Side-chain swaps in a minibinder against a Blepharisma stoltei USP domain-containing protein

The target is a USP domain-containing protein from Blepharisma stoltei.

Target sequence: MELTKNSMFLINKNEAVVCENNHRKELSEPQVFLTIPDNELGIKDWLNQLENDQKLYKGDDNLFCEDCGHRSDSDIVTKSIKAHEILALCNAKSKNSIGNIPNRVSLGQSQYEIFGIISYSEKHYIAYTREEGIWNEYNDQEVRENKSPNPKTSYMLFYRKTYH

Starting binder sequence: MEEEEEFERRFEKFEEELAELFRSAPKRGSNIIAMYIDFLLYSMALALEAYRNGDEEAAVTIADFLEEAQELFDNDDDEELERLIRRFFRRR

Backbone model:
């Protein structure tokens, strides 16, 4: 079976690399989470830009093109991003605030709704689950109903695909 | 070929384990569950990267490490599981 066939967590990113002589190469890059960037974008805007991302590789950073036989300036254009049942977003830098955490996001023509957050601070994890619009906090044996996660310590965000 | 299919099978098993943790979290204390989820997610990402880059030895090593952690988790050996995970993460 292929890795993506019955996946729950895989995120498939398909890209095209185009050199300055218009040689084209397709790339497929599977991932299990997306890393939230350290910038001013909100999560919704970031995901939209990621689906339309284009990266230039030029000058000293240009890429070798096998069809040209030498290094060439290149564009890498995102063709599509598809997630499966669960979309995981992670803040790899623990000191960065995630900011406003949306309850719903879109990726690859699918809609997702947040259902879980893991917070990490001072070497300690706290889990949050969202059920029927209400957050419950799980701090070891202490369970607090109607207690929302703190964006400053939120580390992993888990969204589940919704079906309309 | 055969190693590729074996890695894919092990990876799918790790995905199922991760999904099950979300269904069982309220029963076993949030810190160890959250720590295990963090470990699974990060280790699966590393294994997938090694696999994609053709580094089969690294991918198998990470998968073996994941299976050791899974055994400890399944046996409710939270103290050894925590030691294993913290050793793996050293920087945390």
């Amino acid at each position: 079976m292929e890795l993506t066939k019955n996946s729950m967590f895989l995120i498939n990113k398909n890209e095209a690399v185009v050199c300055e002589n218009n040689h084209r190469k397709e790339l497929s890059e599977p991932q299990v989470f997306l890393t939230i960037p350290d910038n001013e974008l909100g999560i919704k805007d970031w995901l939209n830009q990621l689906e339309n991302d284009q990266k230039l590789y030029k000058g000293d950073d240009n890429l070798f093109c096998e069809d040209c036989g030498h290094r060439s300036d290149s564009d890498i254009v995102t063709k599509s991003i598809k997630a499966h049942e669960i979309l995981a977003l992670c803040n790899a830098k623990s000191k960065n605030s995630i900011g406003n955490i949306p309850n719903r996001v879109s990726l690859g023509q699918s809609q997702y709704e947040i259902f879980g957050i893991i917070s990490y601070s001072e070497k300690h994890y706290i889990a949050y689950t969202r059920e029927e619009g209400i957050w419950n906090e799980y701090n070891d044996q202490e369970v607090r109903e109607n207690k929302s996660p703190n964006p400053k310590t939120s580390y992993m965000l888990f969204y589940r695909k919704t079906y309309h | 070929m055969e190693e590729e299919e074996e890695f894919e099978r092990r990876f799918e098993k790790f995905e199922e384990e991760l999904a099950e943790l979300f269904r069982s979290a309220p029963k076993r204390g949030s810190n160890i569950i959250a720590m295990y989820i963090d470990f699974l997610l990060y280790s699966m990402a590393l294994a997938l990267e090694a696999y994609r880059n053709g580094d089969e030895e690294a991918a198998v090593t990470i998968a073996d490490f994941l299976e050791e952690a899974q055994e400890l988790f399944d046996n409710d050996d939270d103290e050894e599981l925590e030691r294993l995970i913290r050793r793996f993460f050293r920087r945390r």

Every structure here, and every rise, fall or lack of change in affinity, is a computed estimate rather than a measurement.

The first candidate carries D38T, and predicted affinity falls sharply. In the parent sequence, Asp38 on binder helix 2 hydrogen-bonds to the target's Tyr125 and Tyr155 and lies against Met156. With threonine, the binder cannot be placed reliably. A carboxylate suits tyrosine hydroxyls well, and threonine probably lacks the reach and charge to replace it.

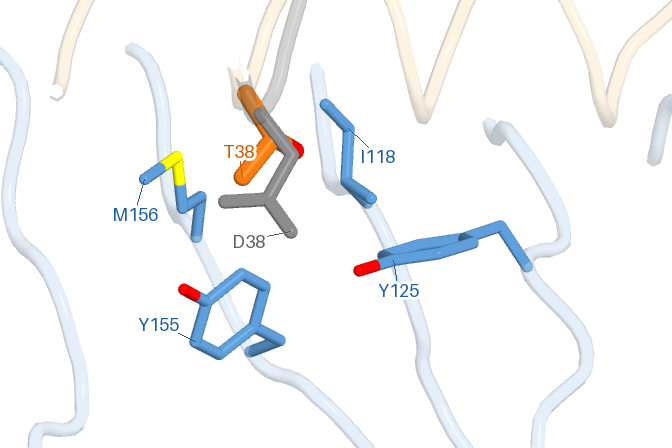
D38T, with the old side chain in gray, the new one in orange, and target residues including Tyr125, Tyr155 and Met156 in blue. Here and below, any dashes link polar atoms that lie close in one sampled model; the text follows the consensus of the predictions, so the two can differ.

With L41M, also on helix 2, predicted affinity holds steady. Leu41 sits in a hydrophobic patch formed by the target's Val32, Phe33, Met156 and Phe158. Methionine loses Phe158 but keeps the rest, while binder Ala45 picks up Val32. The patch seems to accept either greasy side chain.

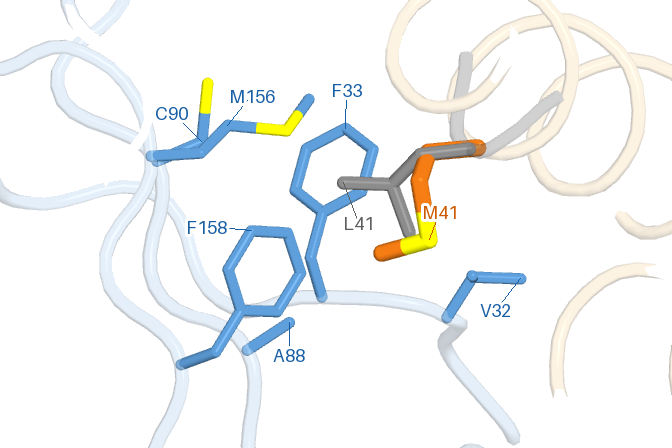
L41M beside target Val32, Phe33, Met156 and Phe158.

Pairing E15K with D38Q brings a steep fall in predicted affinity. Glu15, on binder helix 1, hydrogen-bonds to the target's Ser7 and the backbone of Phe9. Lysine cannot accept such bonds, and glutamine removes the charge facing the target's tyrosines. No dependable model of the complex emerges, and either swap could be responsible.

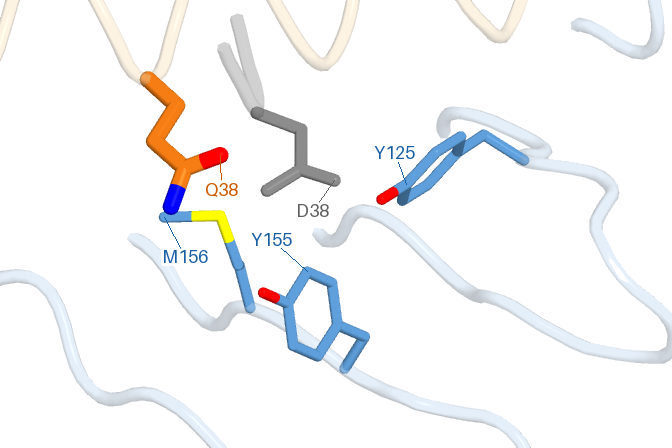
D38Q beside target Tyr125, Tyr155 and Met156.

G29Q leaves predicted affinity essentially unchanged. Gly29, in the binder loop before helix 2, only grazes the target's Asp140 and Gln141, and glutamine does no more. The added side chain apparently finds neither a partner nor an obstacle.

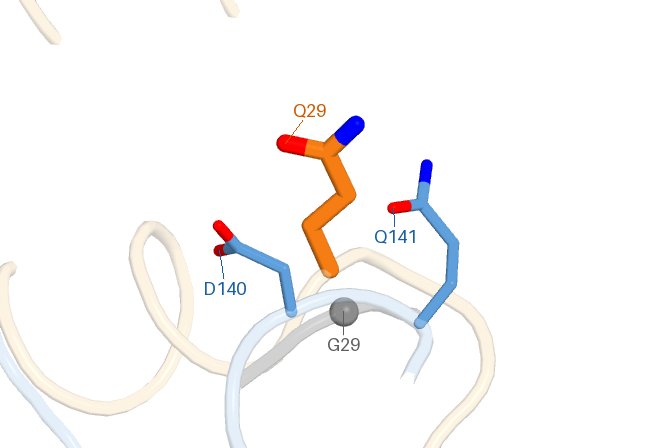
G29Q near target Asp140 and Gln141.

Predicted affinity falls a long way with L48W. Leu48, late in binder helix 2, rests against the target's Pro30 and Gln31, whereas the tryptophan version has no trustworthy binding position. The indole may be too bulky to let the helix lie against this strand.

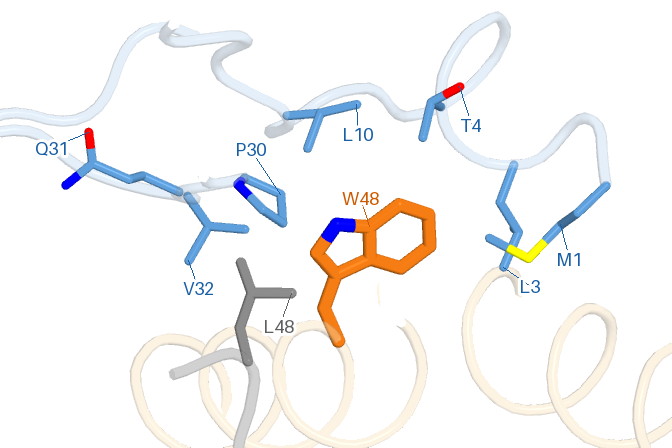
L48W amid target Leu3, Pro30, Gln31 and Val32.

The next candidate combines L48F and R92E, and predicted affinity again falls heavily. An aromatic ring replaces the leucine beside target Pro30 and Gln31, and the binder's terminal arginine, which hydrogen-bonds to target Tyr155, becomes an acid. The binder's placement is too uncertain to read new contacts. Crowding at position 48 would fit the tryptophan result, but the charge reversal may also contribute.

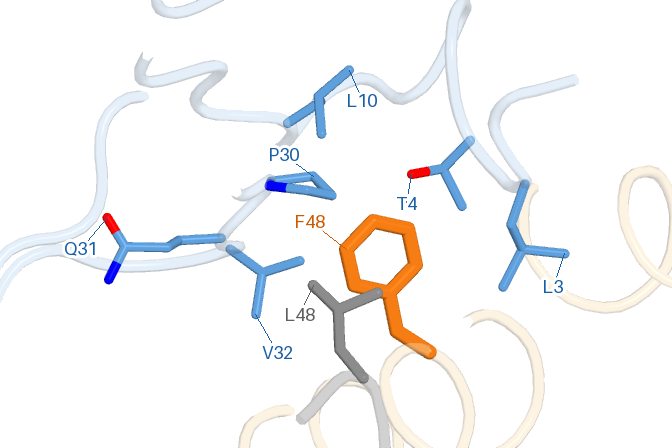
L48F amid target Leu3, Pro30, Gln31 and Val32.

A34T makes predicted affinity fall. Ala34 on binder helix 2 nestles against the target's Ile118 and Tyr125, and threonine touches the same residues, so the contacts alone do not explain the loss. The space may be too snug for more than a methyl group, and threonine is also a poorer helix former.

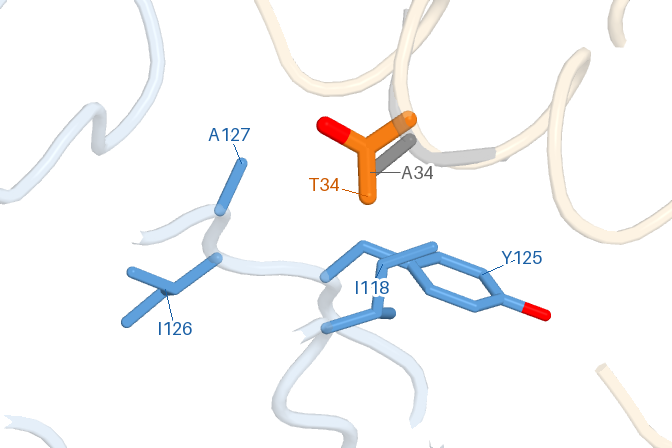
A34T beside target Ile118 and Tyr125.

With S30A, predicted affinity rises. Ser30, at the start of binder helix 2, hydrogen-bonds to the backbone of target Tyr138 and Asp140. Alanine gives up those side-chain bonds but stays against Tyr138 and bonds to Asp140 backbone to backbone. Binder Phe22 also trades target Phe9 for Gly116 and Ile118. Perhaps a methyl seats more comfortably here, with no hydroxyl to strip of water. This candidate becomes the parent sequence.

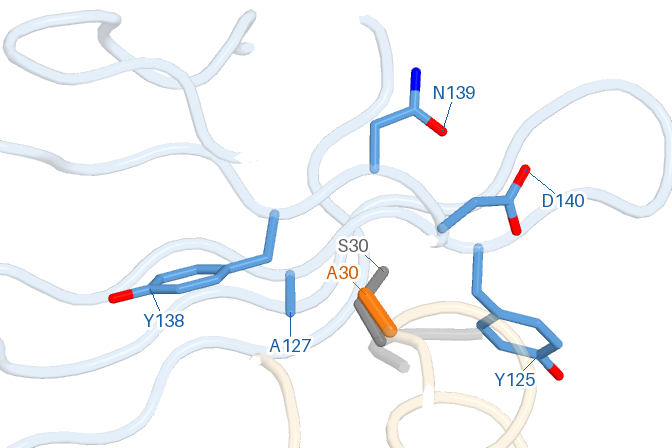
S30A beside target Tyr138, Asn139 and Asp140.

On that background, D38S sends predicted affinity falling sharply. Binder Asp38 bridges target Tyr125 and Tyr155, but serine yields no credible arrangement of the two proteins. Threonine, serine and, in a paired swap, glutamine have all fared badly, suggesting that the site needs the charge and geometry of aspartate, beyond mere polarity.

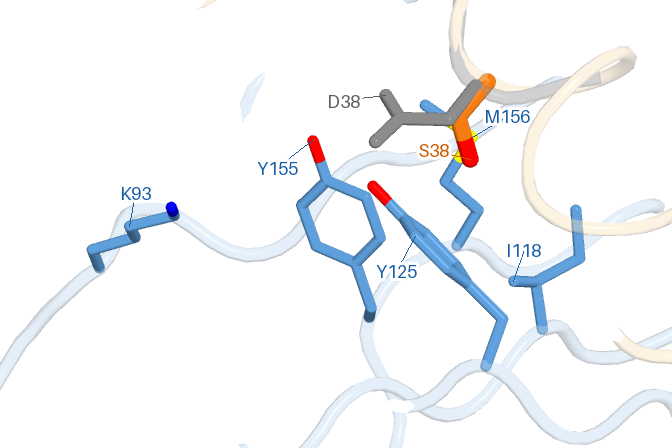
D38S beside target Tyr125, Tyr155 and Met156.

F22L and R52V come together, and predicted affinity rises. On binder helix 1, Phe22 contacts the target's Phe115, Gly116, Ile118 and Phe158; leucine keeps both phenylalanines and exchanges the others for Phe9. On helix 2, Arg52 lies against target Glu29 and Pro30, while valine meets Met1 and Pro30. Binder Phe11 gains target Val32, which Ala45 and Leu48 release, and Leu48 gains target Leu3. The compact side chains may help both helices settle, though neither swap can be credited alone. Both enter the parent sequence.

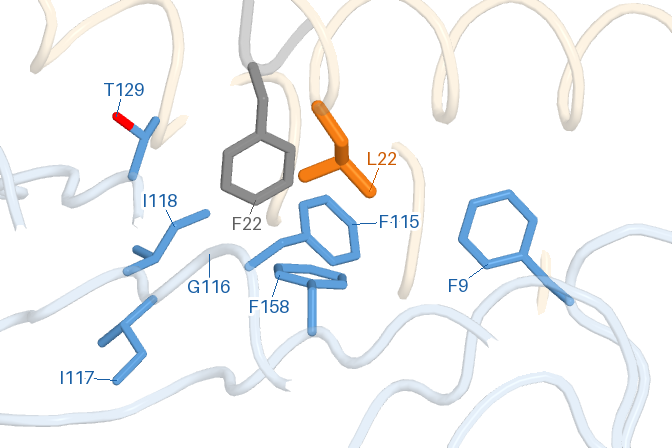
F22L among target Phe9, Phe115, Ile118 and Phe158.

Predicted affinity falls for N31S with L41M. Asn31 on binder helix 2 leans on the target's His124 and hydrogen-bonds to the backbone of Tyr125; the shorter serine hardly reaches either. Met41 retains the hydrophobic patch apart from target Ala88. Since L41M alone was neutral in an earlier parent sequence, losing the asparagine is the likelier cause.

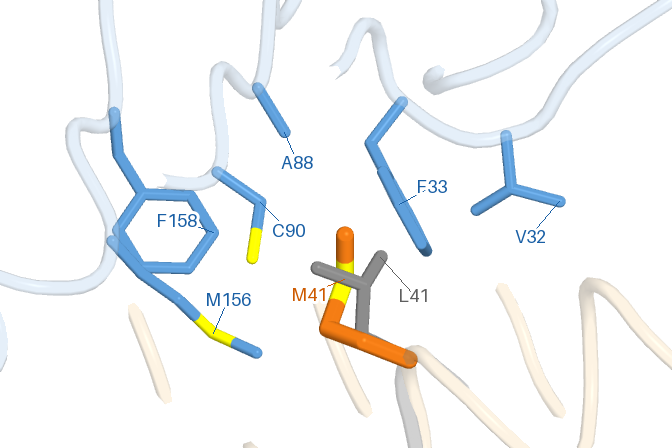
L41M among target Val32, Phe33, Ala88, Met156 and Phe158.

Combining A19L and A25P also produces a fall in predicted affinity. Ala19 on binder helix 1 touches target Met8 and Phe9, while leucine keeps Met8 and reaches Ile86 and Phe115 in place of Phe9. In the binder loop, Pro25 adds target Thr129 to alanine's contact with Tyr138, but neighboring Pro26 loses Tyr138. The new contacts bring no net benefit, and this candidate cannot separate the swaps.

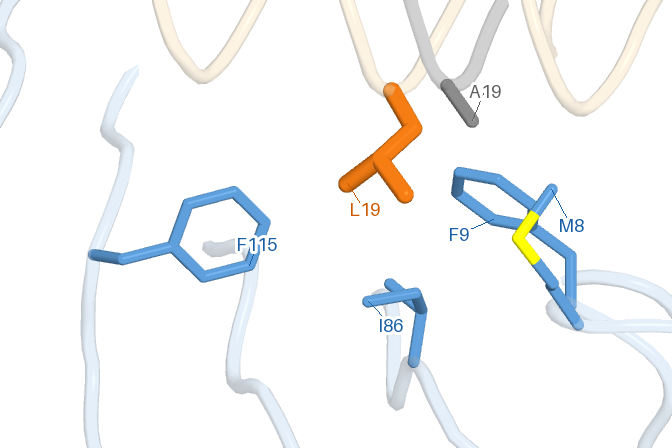
A19L beside target Met8, Phe9, Ile86 and Phe115.

When A25P is paired with A34M, predicted affinity falls steeply. Pro25 again reaches target Thr129, and Met34 touches target Ile118 and Tyr125 as alanine does. However, binder Pro26 and Ala30 both leave target Tyr138, and Ala30 loses its backbone bond to Asp140. Methionine may wedge the start of helix 2 away, consistent with threonine's poor showing at position 34.

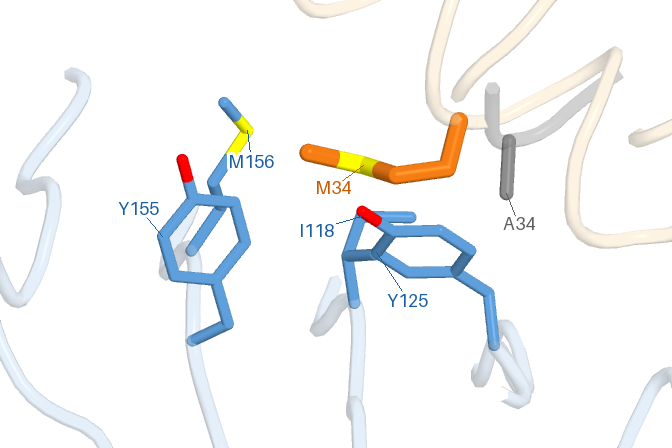
A34M beside target Ile118 and Tyr125.

E16R with G29S makes no appreciable difference to predicted affinity. Glu16 on binder helix 1 only brushes target Met8, and arginine finds no lasting partner. Ser29 adds a hydrogen bond to target Asp140 that glycine lacks, but at this edge of the interface it may be worth little more than a bond to water. The parent sequence stays.

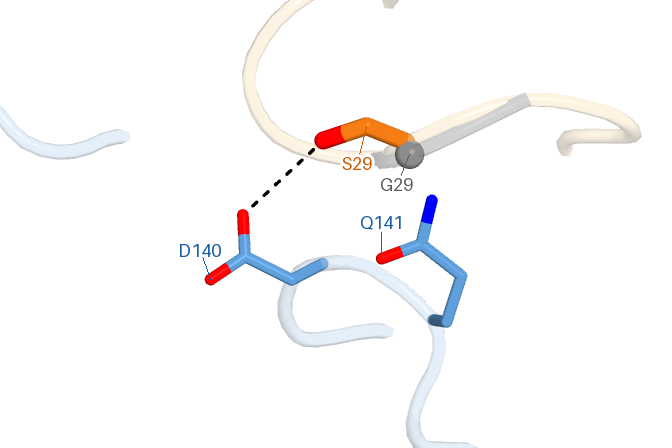
G29S near target Asp140 and Gln141.

Predicted affinity also stays level with G29D and Y42Q. Asp29 puts a negative charge near the target's Asp140, where glycine made scant contact. Tyr42 on binder helix 2 lies against target Phe33 and Met156; glutamine keeps Phe33 and trades Met156 for a hydrogen bond to Tyr155. These effects may each be small, or may cancel.

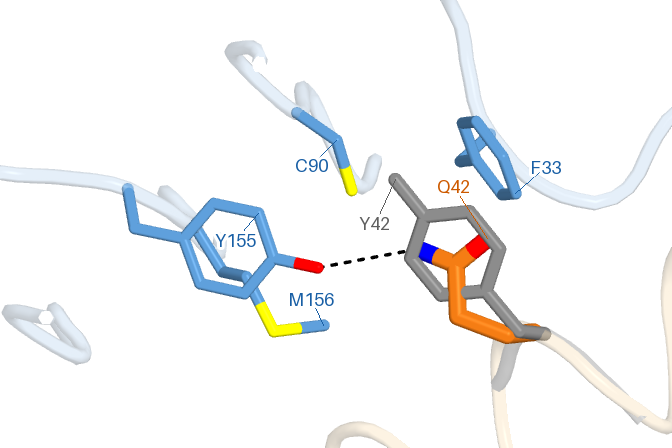
Y42Q beside target Phe33, Tyr155 and Met156.

For E15Q, predicted affinity is about the same. Binder Glu15 hydrogen-bonds to target Ser7 and the backbone of Met8 and Phe9. Glutamine drops the Ser7 bond but keeps the backbone bonds and the contact with Phe9. The charge thus looks dispensable when a similarly shaped side chain can still engage this target loop.

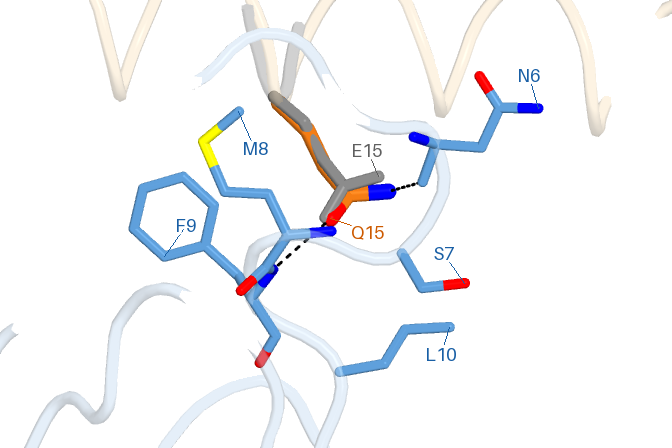
E15Q beside target Ser7, Met8 and Phe9.

A large fall in predicted affinity follows F11P with L22F, both on binder helix 1. The binder shifts position: Pro11 meets target Glu85 instead of phenylalanine's partners Leu3 and Val32, and Phe22 meets target Ala127 and Thr129 instead of leucine's aromatic cluster. Binder Glu15 loses its bonds to target Ser7 and Met8. Earlier parent sequences accommodated Phe22, so the helix-breaking proline is the stronger suspect.

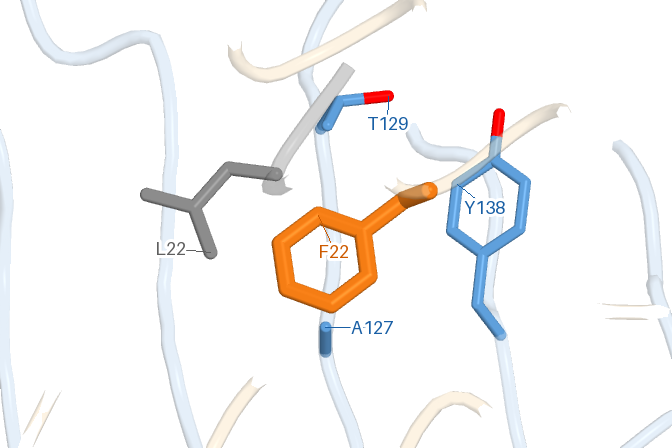
L22F near target Ala127, Thr129 and Tyr138, with the old binder laid onto the new pose.

With A25P alone, predicted affinity falls. Proline keeps alanine's contact with target Tyr138 and adds Thr129, but binder Pro26 loses Tyr138, as in both earlier pairings. Consecutive prolines probably stiffen the loop into a less suitable shape. This swap could account for the loss seen alongside A19L, while the steeper fall alongside A34M points to an added cost from methionine.

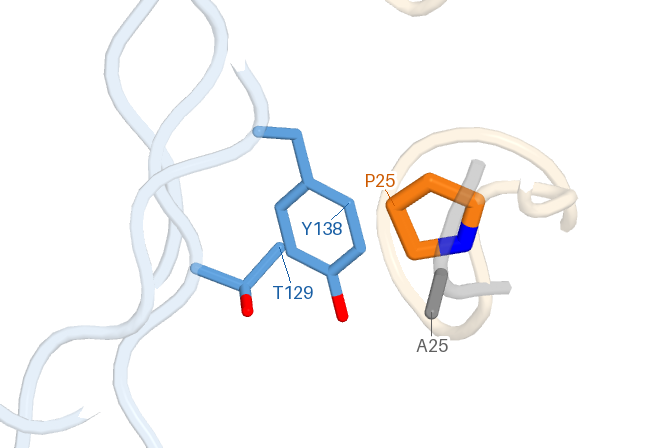
A25P beside target Thr129 and Tyr138.

The best design overall carries F22L, S30A and R52V. Its predicted affinity is far above the starting binder's, and its interface is modelled with confidence.

Final binder sequence: MEEEEEFERRFEKFEEELAELLRSAPKRGANIIAMYIDFLLYSMALALEAYVNGDEEAAVTIADFLEEAQELFDNDDDEELERLIRRFFRRR

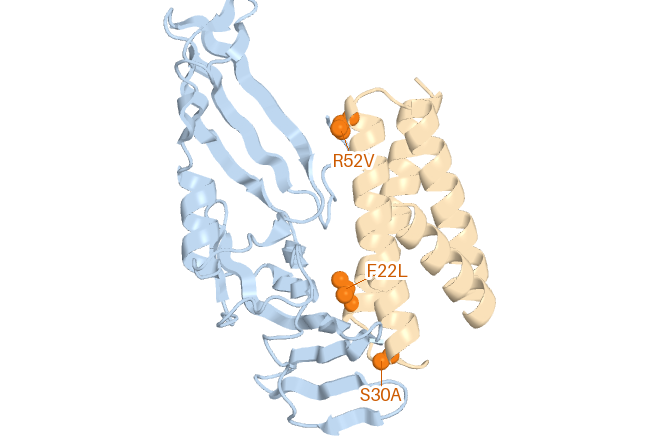
The whole final complex, with the target in pale blue, the binder in pale orange and the side chains that differ from the start as orange spheres.

For this target, the predictions favor a binder whose helix 2 offers aspartate at position 38 to the target's Tyr125 and Tyr155, with small alanines at 30 and 34 against Tyr138 and Ile118. Asparagine at 31, reaching the target backbone, also seems worth keeping. Further along, they favor aliphatic side chains: leucine or methionine at 41 in the patch around target Phe33, and leucine at 48 beside target Pro30. Valine at 52 is favored together with leucine at 22, which faces target Phe9, Phe115 and Phe158. On helix 1, the preferred model also has phenylalanine at 11 against target Leu3 and Val32, with either glutamate or glutamine serving at 15 to hydrogen-bond to the target backbone.

Binder position 29 is permissive, and 16 and 42 appear so in paired swaps. The predictions argue against replacing Asp38, enlarging Ala34, putting an aromatic ring at 48, or introducing proline at 25 or, probably, within helix 1. They favor side chains that fit the available space over those that simply add contacts.